# A nanobody against an S4 domain protein: design review

Target, an RNA-binding S4 domain-containing protein from a candidate division TA06 bacterium: MRLDLFLKTSRLIRKRTFAKKVCDAGLVKVDGQNARPAKEIREGQTISIQTPTRLLEVKVVRIPKGNVSKNDAVSLYQIIKDEYQE

Starting nanobody (VHH): QVQLQESGGGLVQAGGSLRLSCAASGSTISSYRMGWYRQAPGKQRELVAHSFSSGIVQYADSVKGRFTISRDNAKNTVYLQMNSLKPEDTAVYYCNARDKDGLFFGDPYWGQGTQVTVSS

Every structure and binding outcome here was computed rather than measured. Residues are numbered sequentially along each chain, not by an antibody scheme.

## The site

In the starting model, the binder's CDR3 laid Leu103, Phe104 and Phe105 against a hydrophobic target surface that included Leu12, Ile13, Phe18, Ile49 and Leu56, bordered by Arg11, Arg14 and Arg54. CDR2 met the target's helix at Asn71 and Val74 and its strand at Tyr77 to Ile79. The binder's framework, notably Tyr37, Arg45 and Leu47, ran along target Asp82 to Gln85.

Each mutant was made from and compared with the reference, meaning the best design up to that point.

## CDR3 and its surroundings

The first mutant combined Phe52→Trp, Asp101→Gln and Phe104→Asn. Phe52 had rested on target Val74 and Phe104 on target Ile49, Arg54 and Leu56, while Asp101 had no stable partner. The verdict was a large predicted loss. No reliable binding pose emerged, so contacts could not explain it, although replacing a well-packed ring with a small polar amide was a plausible cause.

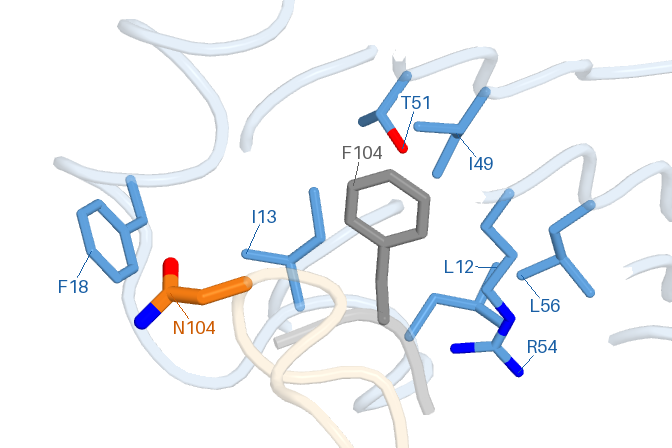
Phe104→Asn, laid onto the earlier pose near target Leu12, Ile49, Arg54 and Leu56, with the old side chain gray, the new one orange and target residues blue. Throughout, dashed lines are the polar contacts of just the one model drawn; the text counts only contacts that most of the models share.

Gly106→Asp and Asp107→Ala changed two CDR3 residues that had no lasting target contact. My read of the prediction was a gain in affinity, and this mutant became the reference. Asp106 grazed target Arg14, Ala107 stayed free, and binder Phe104 gained a backbone hydrogen bond to target Arg54. Moving the negative charge toward Arg14 may have helped.

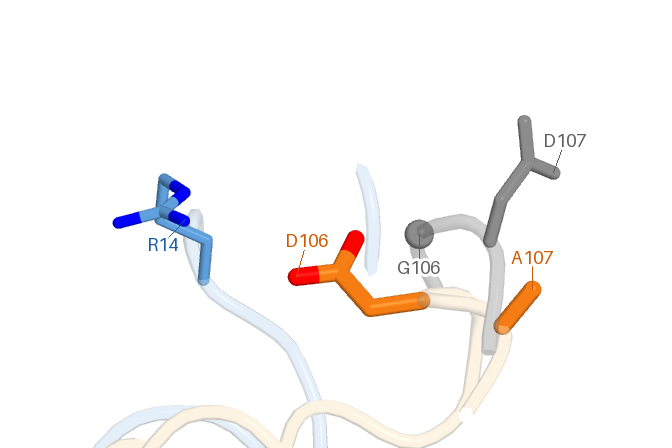
Gly106→Asp and Asp107→Ala with target Arg14.

Next came Arg98→Lys and Asp101→Gly. Arg98 had hydrogen-bonded to target Tyr84 beside the like-charged Arg54, and Asp101 by now formed salt bridges with target Arg11, Arg14 and Lys70. This mutant was a stronger predicted binder than the reference and replaced it. The hydrogen bond and salt bridges disappeared, while binder Ser31 and His50 gained hydrogen bonds to target Lys70 and Asp82, respectively. Glycine may have let the loop settle in a way that outweighed the lost charge pairing.

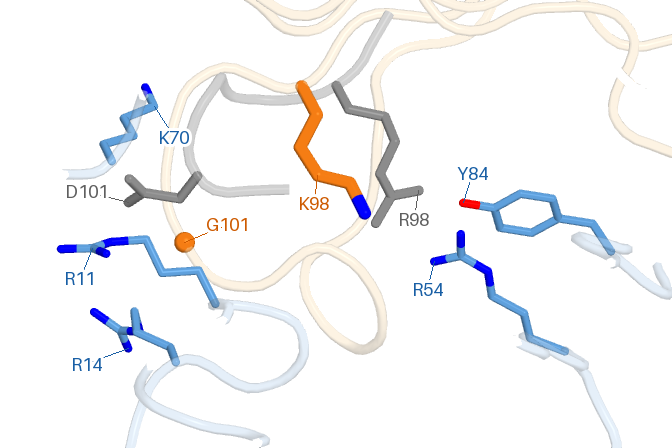
Arg98→Lys and Asp101→Gly among target Arg11, Arg14, Arg54, Lys70 and Tyr84.

Phe104→Gln, Asp106→Gly and Pro108→Thr were tried together. Phe104 had covered the target strands around Ile49 and Leu56, Asp106 had brushed target Arg14, and Pro108 had leaned on target Tyr84. The computed verdict was a large loss. Gln104 kept the backbone bond to target Arg54 but lost the packing and the backbone pairing with Leu12; Gly106 touched nothing, and Thr108 only skimmed Tyr84. Losing the ring was probably the main cost.

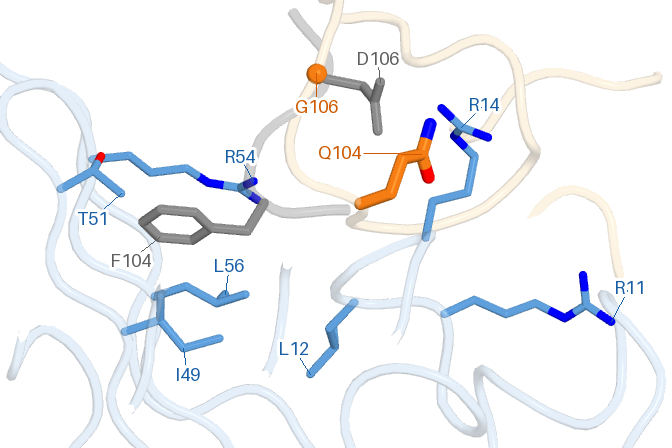
Phe104→Gln and Asp106→Gly near target Leu12, Arg14, Ile49, Arg54 and Leu56.

Phe52→Tyr and Phe104→Trp enlarged the rings lying on target Val74 and on those same strands. I read the prediction as a large loss in affinity. Tyr52 still met Val74, but Trp104 no longer reached target Ile49, Gln50 or Thr51, and binder His50 lost target Ile79 and Asp82. The extra bulk may have shifted how the binder sat.

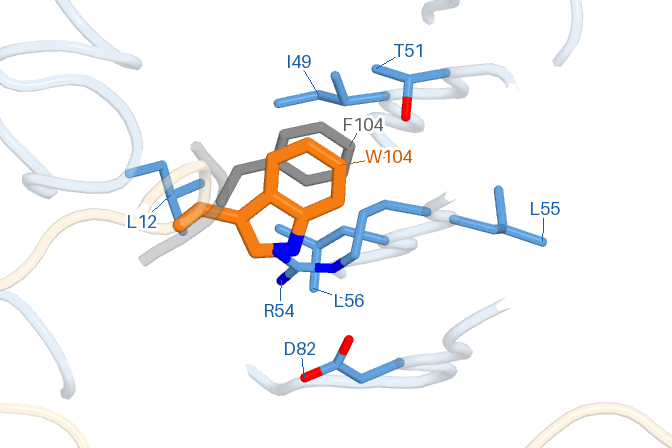
Phe104→Trp beside target Leu12, Ile49, Thr51, Arg54 and Leu56.

Thr28→Ser, Asp99→Ser and Pro108→Ser altered, in turn, a CDR1 residue without a partner, one whose backbone bonded to target Lys70, and the proline on target Tyr84. The mutant was predicted to bind more strongly than the reference, and all three substitutions were carried forward. The serines made almost no contact, but binder Lys98 gained a hydrogen bond to Tyr84. The base of CDR3 may have relaxed, though no single substitution could be credited.

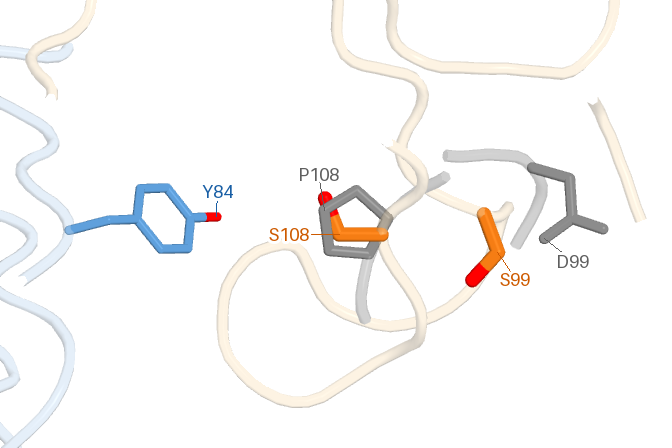
Pro108→Ser and Asp99→Ser with target Tyr84.

## CDR2 and the target helix at Asn71

Ser53→Thr and Gly55→Asp changed a residue that grazed target Asn71 and another with no steady contact. The verdict was a predicted gain, making this the reference. Neither position added contacts, but binder Phe52 spread onto target Lys70 and Asn71, and binder Arg33 bonded to the backbone of target Arg11. The benefit was probably indirect, through the shape of CDR2.

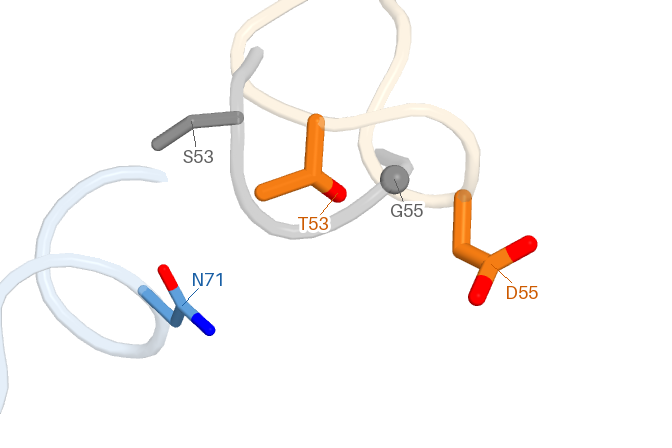
Ser53→Thr and Gly55→Asp with target Asn71.

Phe52→Val was paired with Gln58→Arg. Phe52 had covered target Lys70, Asn71 and Val74, and Gln58 had hydrogen-bonded to the target backbone at Tyr77 and Ile79. My read was a large loss in predicted affinity. The mutant could not be placed with confidence, leaving no contacts to interpret; it may have weakened two CDR2 anchors at once.

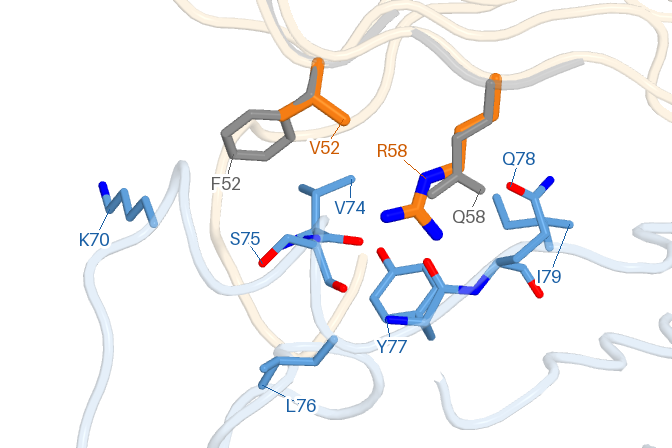
Gln58→Arg and Phe52→Val, laid onto the earlier pose near target Lys70, Val74, Tyr77 and Ile79.

## Around target Arg11, Arg14 and Arg54

Lys98→Leu and Gly101→Asp replaced the lysine bonded to target Tyr84 and the glycine skimming target Arg11 and Arg14. This mutant was modelled as a much weaker binder than the reference. Asp101 formed salt bridges with target Arg14 and Lys70, but Leu98 made no stable contact and binder Phe52 left target Lys70 and Asn71. Charge pairing apparently could not make up for losing the lysine and glycine.

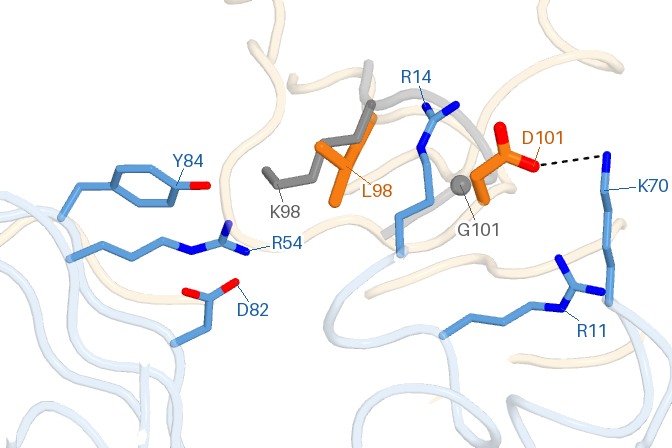
Gly101→Asp and Lys98→Leu near target Arg14, Arg54, Lys70 and Tyr84.

Arg33→Val and Leu103→Val shortened two side chains. Arg33 had bonded to the backbone of target Arg11, and Leu103 had nestled against target Leu12, Leu56 and Tyr77. The verdict was a predicted loss. Val33 had no partner, and Val103 kept its backbone bonds but packed only against Leu12. Valine probably lacked the reach needed at one or both positions.

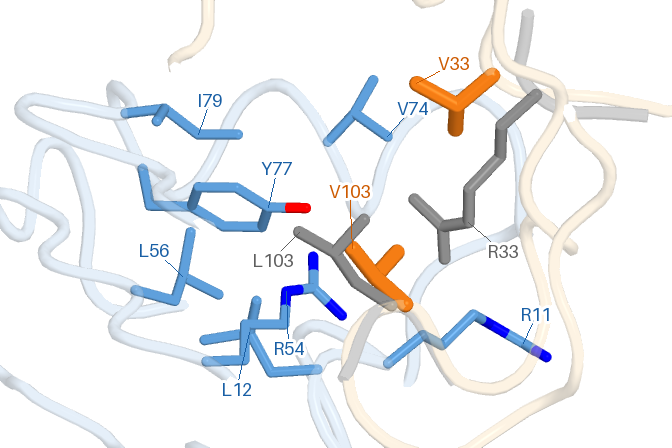
Leu103→Val and Arg33→Val near target Arg11, Leu12, Leu56 and Tyr77.

Leu103→Phe and Phe105→Met changed that same leucine and the ring lying on target Ile13, Phe18, Val22 and Ile49. I read the model as showing a loss in affinity. Phe103 moved onto target Ile49, Thr51, Arg54 and Leu56, the surface binder Phe104 had occupied, while Phe104 picked up target Ile13 and Met105 held nothing. The loop seemed to have slipped out of register.

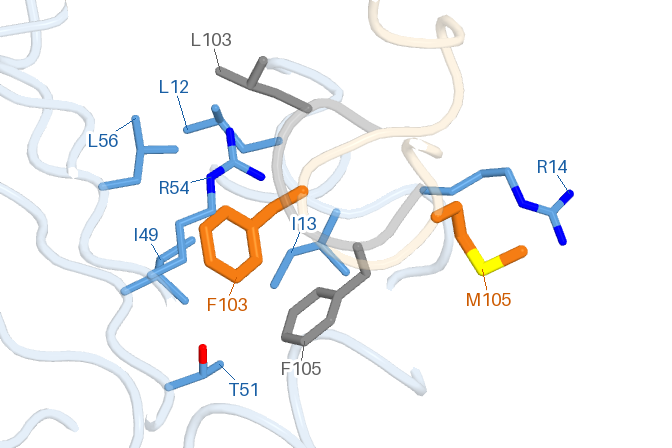
Leu103→Phe and Phe105→Met among target Leu12, Ile13, Ile49, Arg54 and Leu56.

His50→Met, Lys98→Glu and Ser108→Leu came together. His50 had rested on target Ile79, Lys98 had bonded to target Tyr84 near Arg54, and Ser108 had grazed Tyr84. The mutant was a weaker predicted binder than the reference. Met50 kept Ile79, Glu98 formed a salt bridge with Arg54, and Leu108 packed against Tyr84. These gains may have been outweighed by the lost hydrogen bonds to target Tyr84 and Arg11 and by reduced helix contact at binder Phe52.

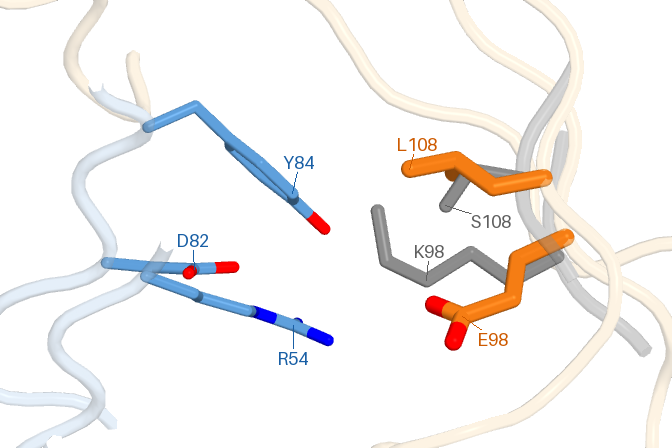
Lys98→Glu and Ser108→Leu with target Arg54, Asp82 and Tyr84.

Lys98→Val and Gly101→Arg again changed the partner of target Tyr84 and the glycine beside target Arg11 and Arg14. The computed verdict was a large loss. Val98 made no steady contact, Arg101 pressed against Arg14, and binder Phe104 lost its backbone bond to target Arg54. Crowding and charge repulsion probably added to the cost of removing the lysine.

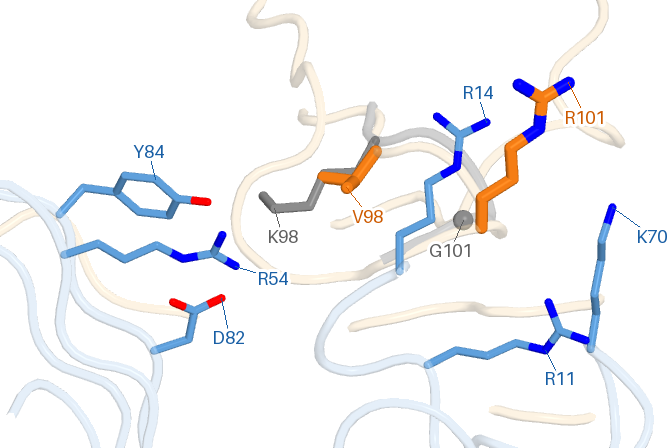
Gly101→Arg and Lys98→Val near target Arg11, Arg14, Arg54 and Tyr84.

Lys98→Gln and Leu103→Ile altered the residue bonded to target Tyr84 and the one packed against target Leu12, Leu56 and Tyr77. My read was a large drop in predicted affinity. Gln98 only brushed its target neighbours, and Ile103 lost Leu56, Tyr77 and the backbone pairing with Leu12. As with valine, branching close to the backbone seemed a poor fit at 103.

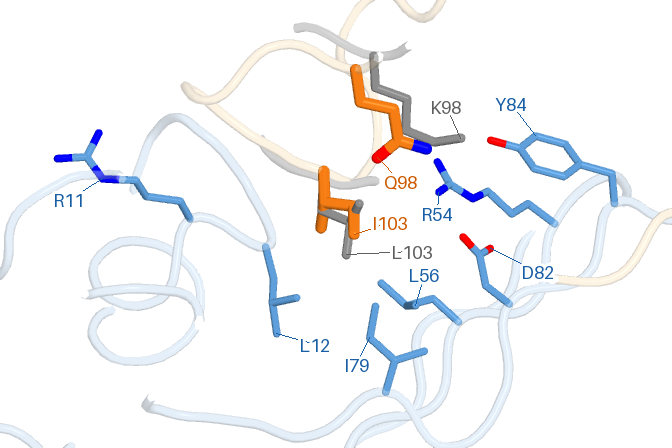
Leu103→Ile and Lys98→Gln near target Leu12, Arg54, Leu56 and Tyr84.

## The aromatic contacts and their neighbours

Phe52→Tyr and Phe105→Tyr added hydroxyls to the ring on the target's Asn71 helix and the ring on target Ile13, Phe18, Val22 and Ile49. The mutant was predicted to bind more weakly than the reference. Tyr52 kept its packing and gained a bond to the backbone of target Lys70, whereas Tyr105 lost Ile13 and Ile49. A polar group in that hydrophobic patch was the likelier problem.

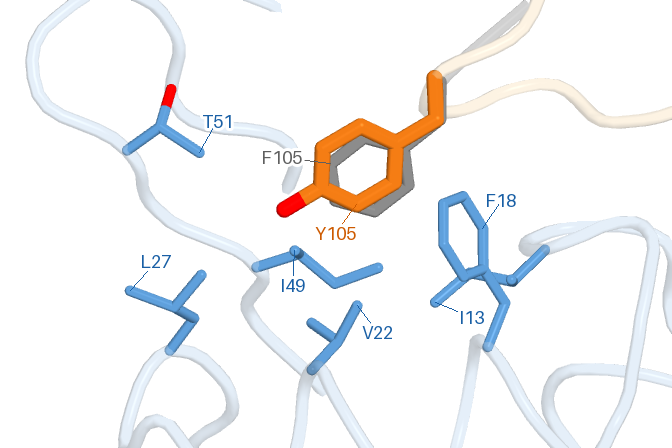
Phe105→Tyr among target Ile13, Phe18, Val22 and Ile49.

Phe52→Pro and Phe104→Trp replaced the ring on that helix and the one on target Ile49, Thr51, Arg54 and Leu56. The verdict was a large predicted loss. Trp104 kept its predecessor's contacts this time, but Pro52 held only target Val74, and binder Asp106 lost a salt bridge to target Arg14. Proline may have distorted CDR2, and tryptophan's share remained unclear.

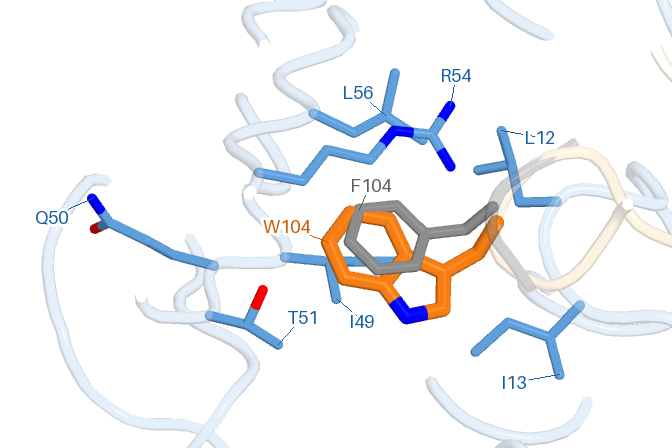
Phe104→Trp with target Leu12, Ile49, Thr51, Arg54 and Leu56.

Lys98→Arg and Gly101→Ile restored the original partner of target Tyr84 and enlarged the residue skimming target Arg11 and Arg14. I read the prediction as a large loss in affinity. Arg98 kept the hydrogen bond, Ile101 grazed Arg11, and binder Ile56 and Leu103 lost target Asn71 and Tyr77, respectively. These modest changes explained little, but the result fitted a loop that preferred glycine at 101.

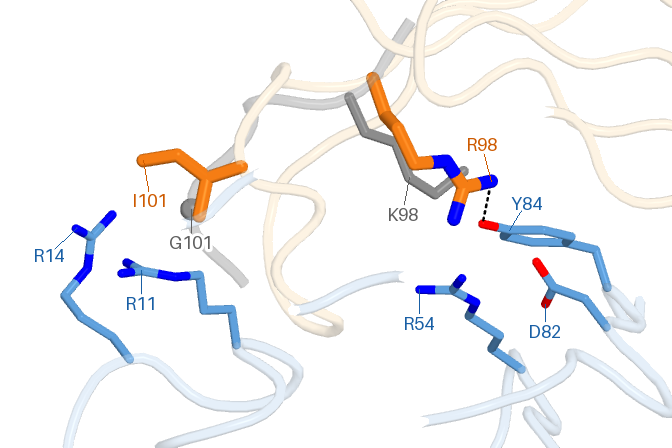
Lys98→Arg and Gly101→Ile near target Arg11, Arg14, Arg54 and Tyr84.

Lys98→Gly and Phe105→Val trimmed the side chains on target Tyr84 and on the hydrophobic patch around target Phe18. This mutant was a much weaker predicted binder than the reference. Gly98 had no partner, and Val105 kept only Phe18. Both were probably too small to reach across the space left behind.

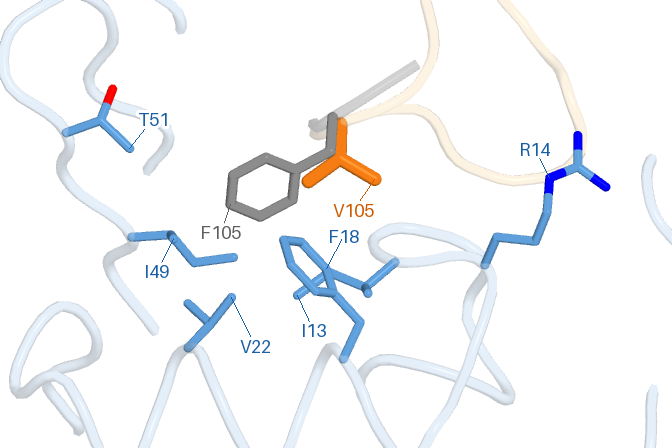
Phe105→Val among target Ile13, Phe18, Val22 and Ile49.

His50→Phe and Asp106→Phe replaced a residue packed against target Ile79 and one salt-bridged to target Arg14. The computed verdict was a loss. Phe50 scarcely reached Ile79, and Phe106 lay against Arg14 with no charge to offer. Either the looser packing or the missing salt bridge could have been responsible.

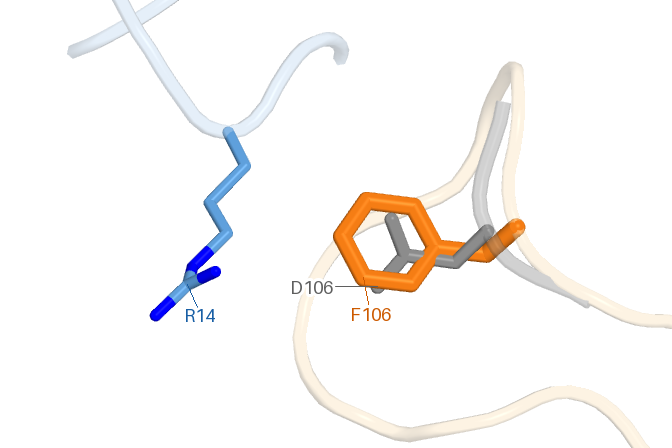
Asp106→Phe beside target Arg14.

## The whole interface

The best design was the reference established by Ser53→Thr and Gly55→Asp. It also carried Thr28→Ser, Arg98→Lys, Asp99→Ser, Asp101→Gly, Gly106→Asp, Asp107→Ala and Pro108→Ser. It was predicted to bind far better than the starting nanobody, with a confidently modelled interface.

Final sequence: QVQLQESGGGLVQAGGSLRLSCAASGSSISSYRMGWYRQAPGKQRELVAHSFTSDIVQYADSVKGRFTISRDNAKNTVYLQMNSLKPEDTAVYYCNAKSKGGLFFDASYWGQGTQVTVSS

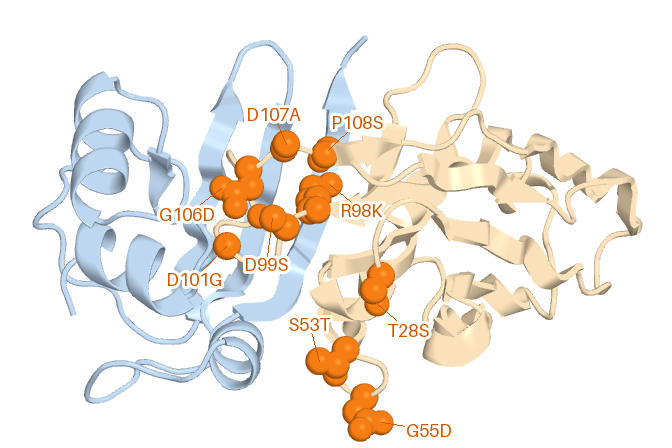
The whole final complex, with the target pale blue, the binder pale orange and side chains that differ from the start as orange spheres.

## What the target wants from a binder

The predictions favored keeping the binder's hydrophobic anchors and adjusting the residues around them. Leu103 and Phe104 combined side-chain packing with backbone bonds around target Leu12 and Arg54, Phe105 covered the patch at target Phe18, and Phe52 lay on the target helix at Asn71. Binder Gln58 held the neighbouring strand's backbone. The framework contacts along target Asp82 to Gln85 persisted but were never varied.

Around those anchors, the models preferred a binder with lysine at 98 to reach target Tyr84, glycine at 101, and aspartate at 106 to pair with target Arg14. They disfavored mutants that shrank, enlarged or added polarity to the anchor rings, put a β-branched residue at 103, or gave 101 a side chain, even one that made salt bridges. Because every mutant carried several substitutions, these preferences at individual positions remain inferences.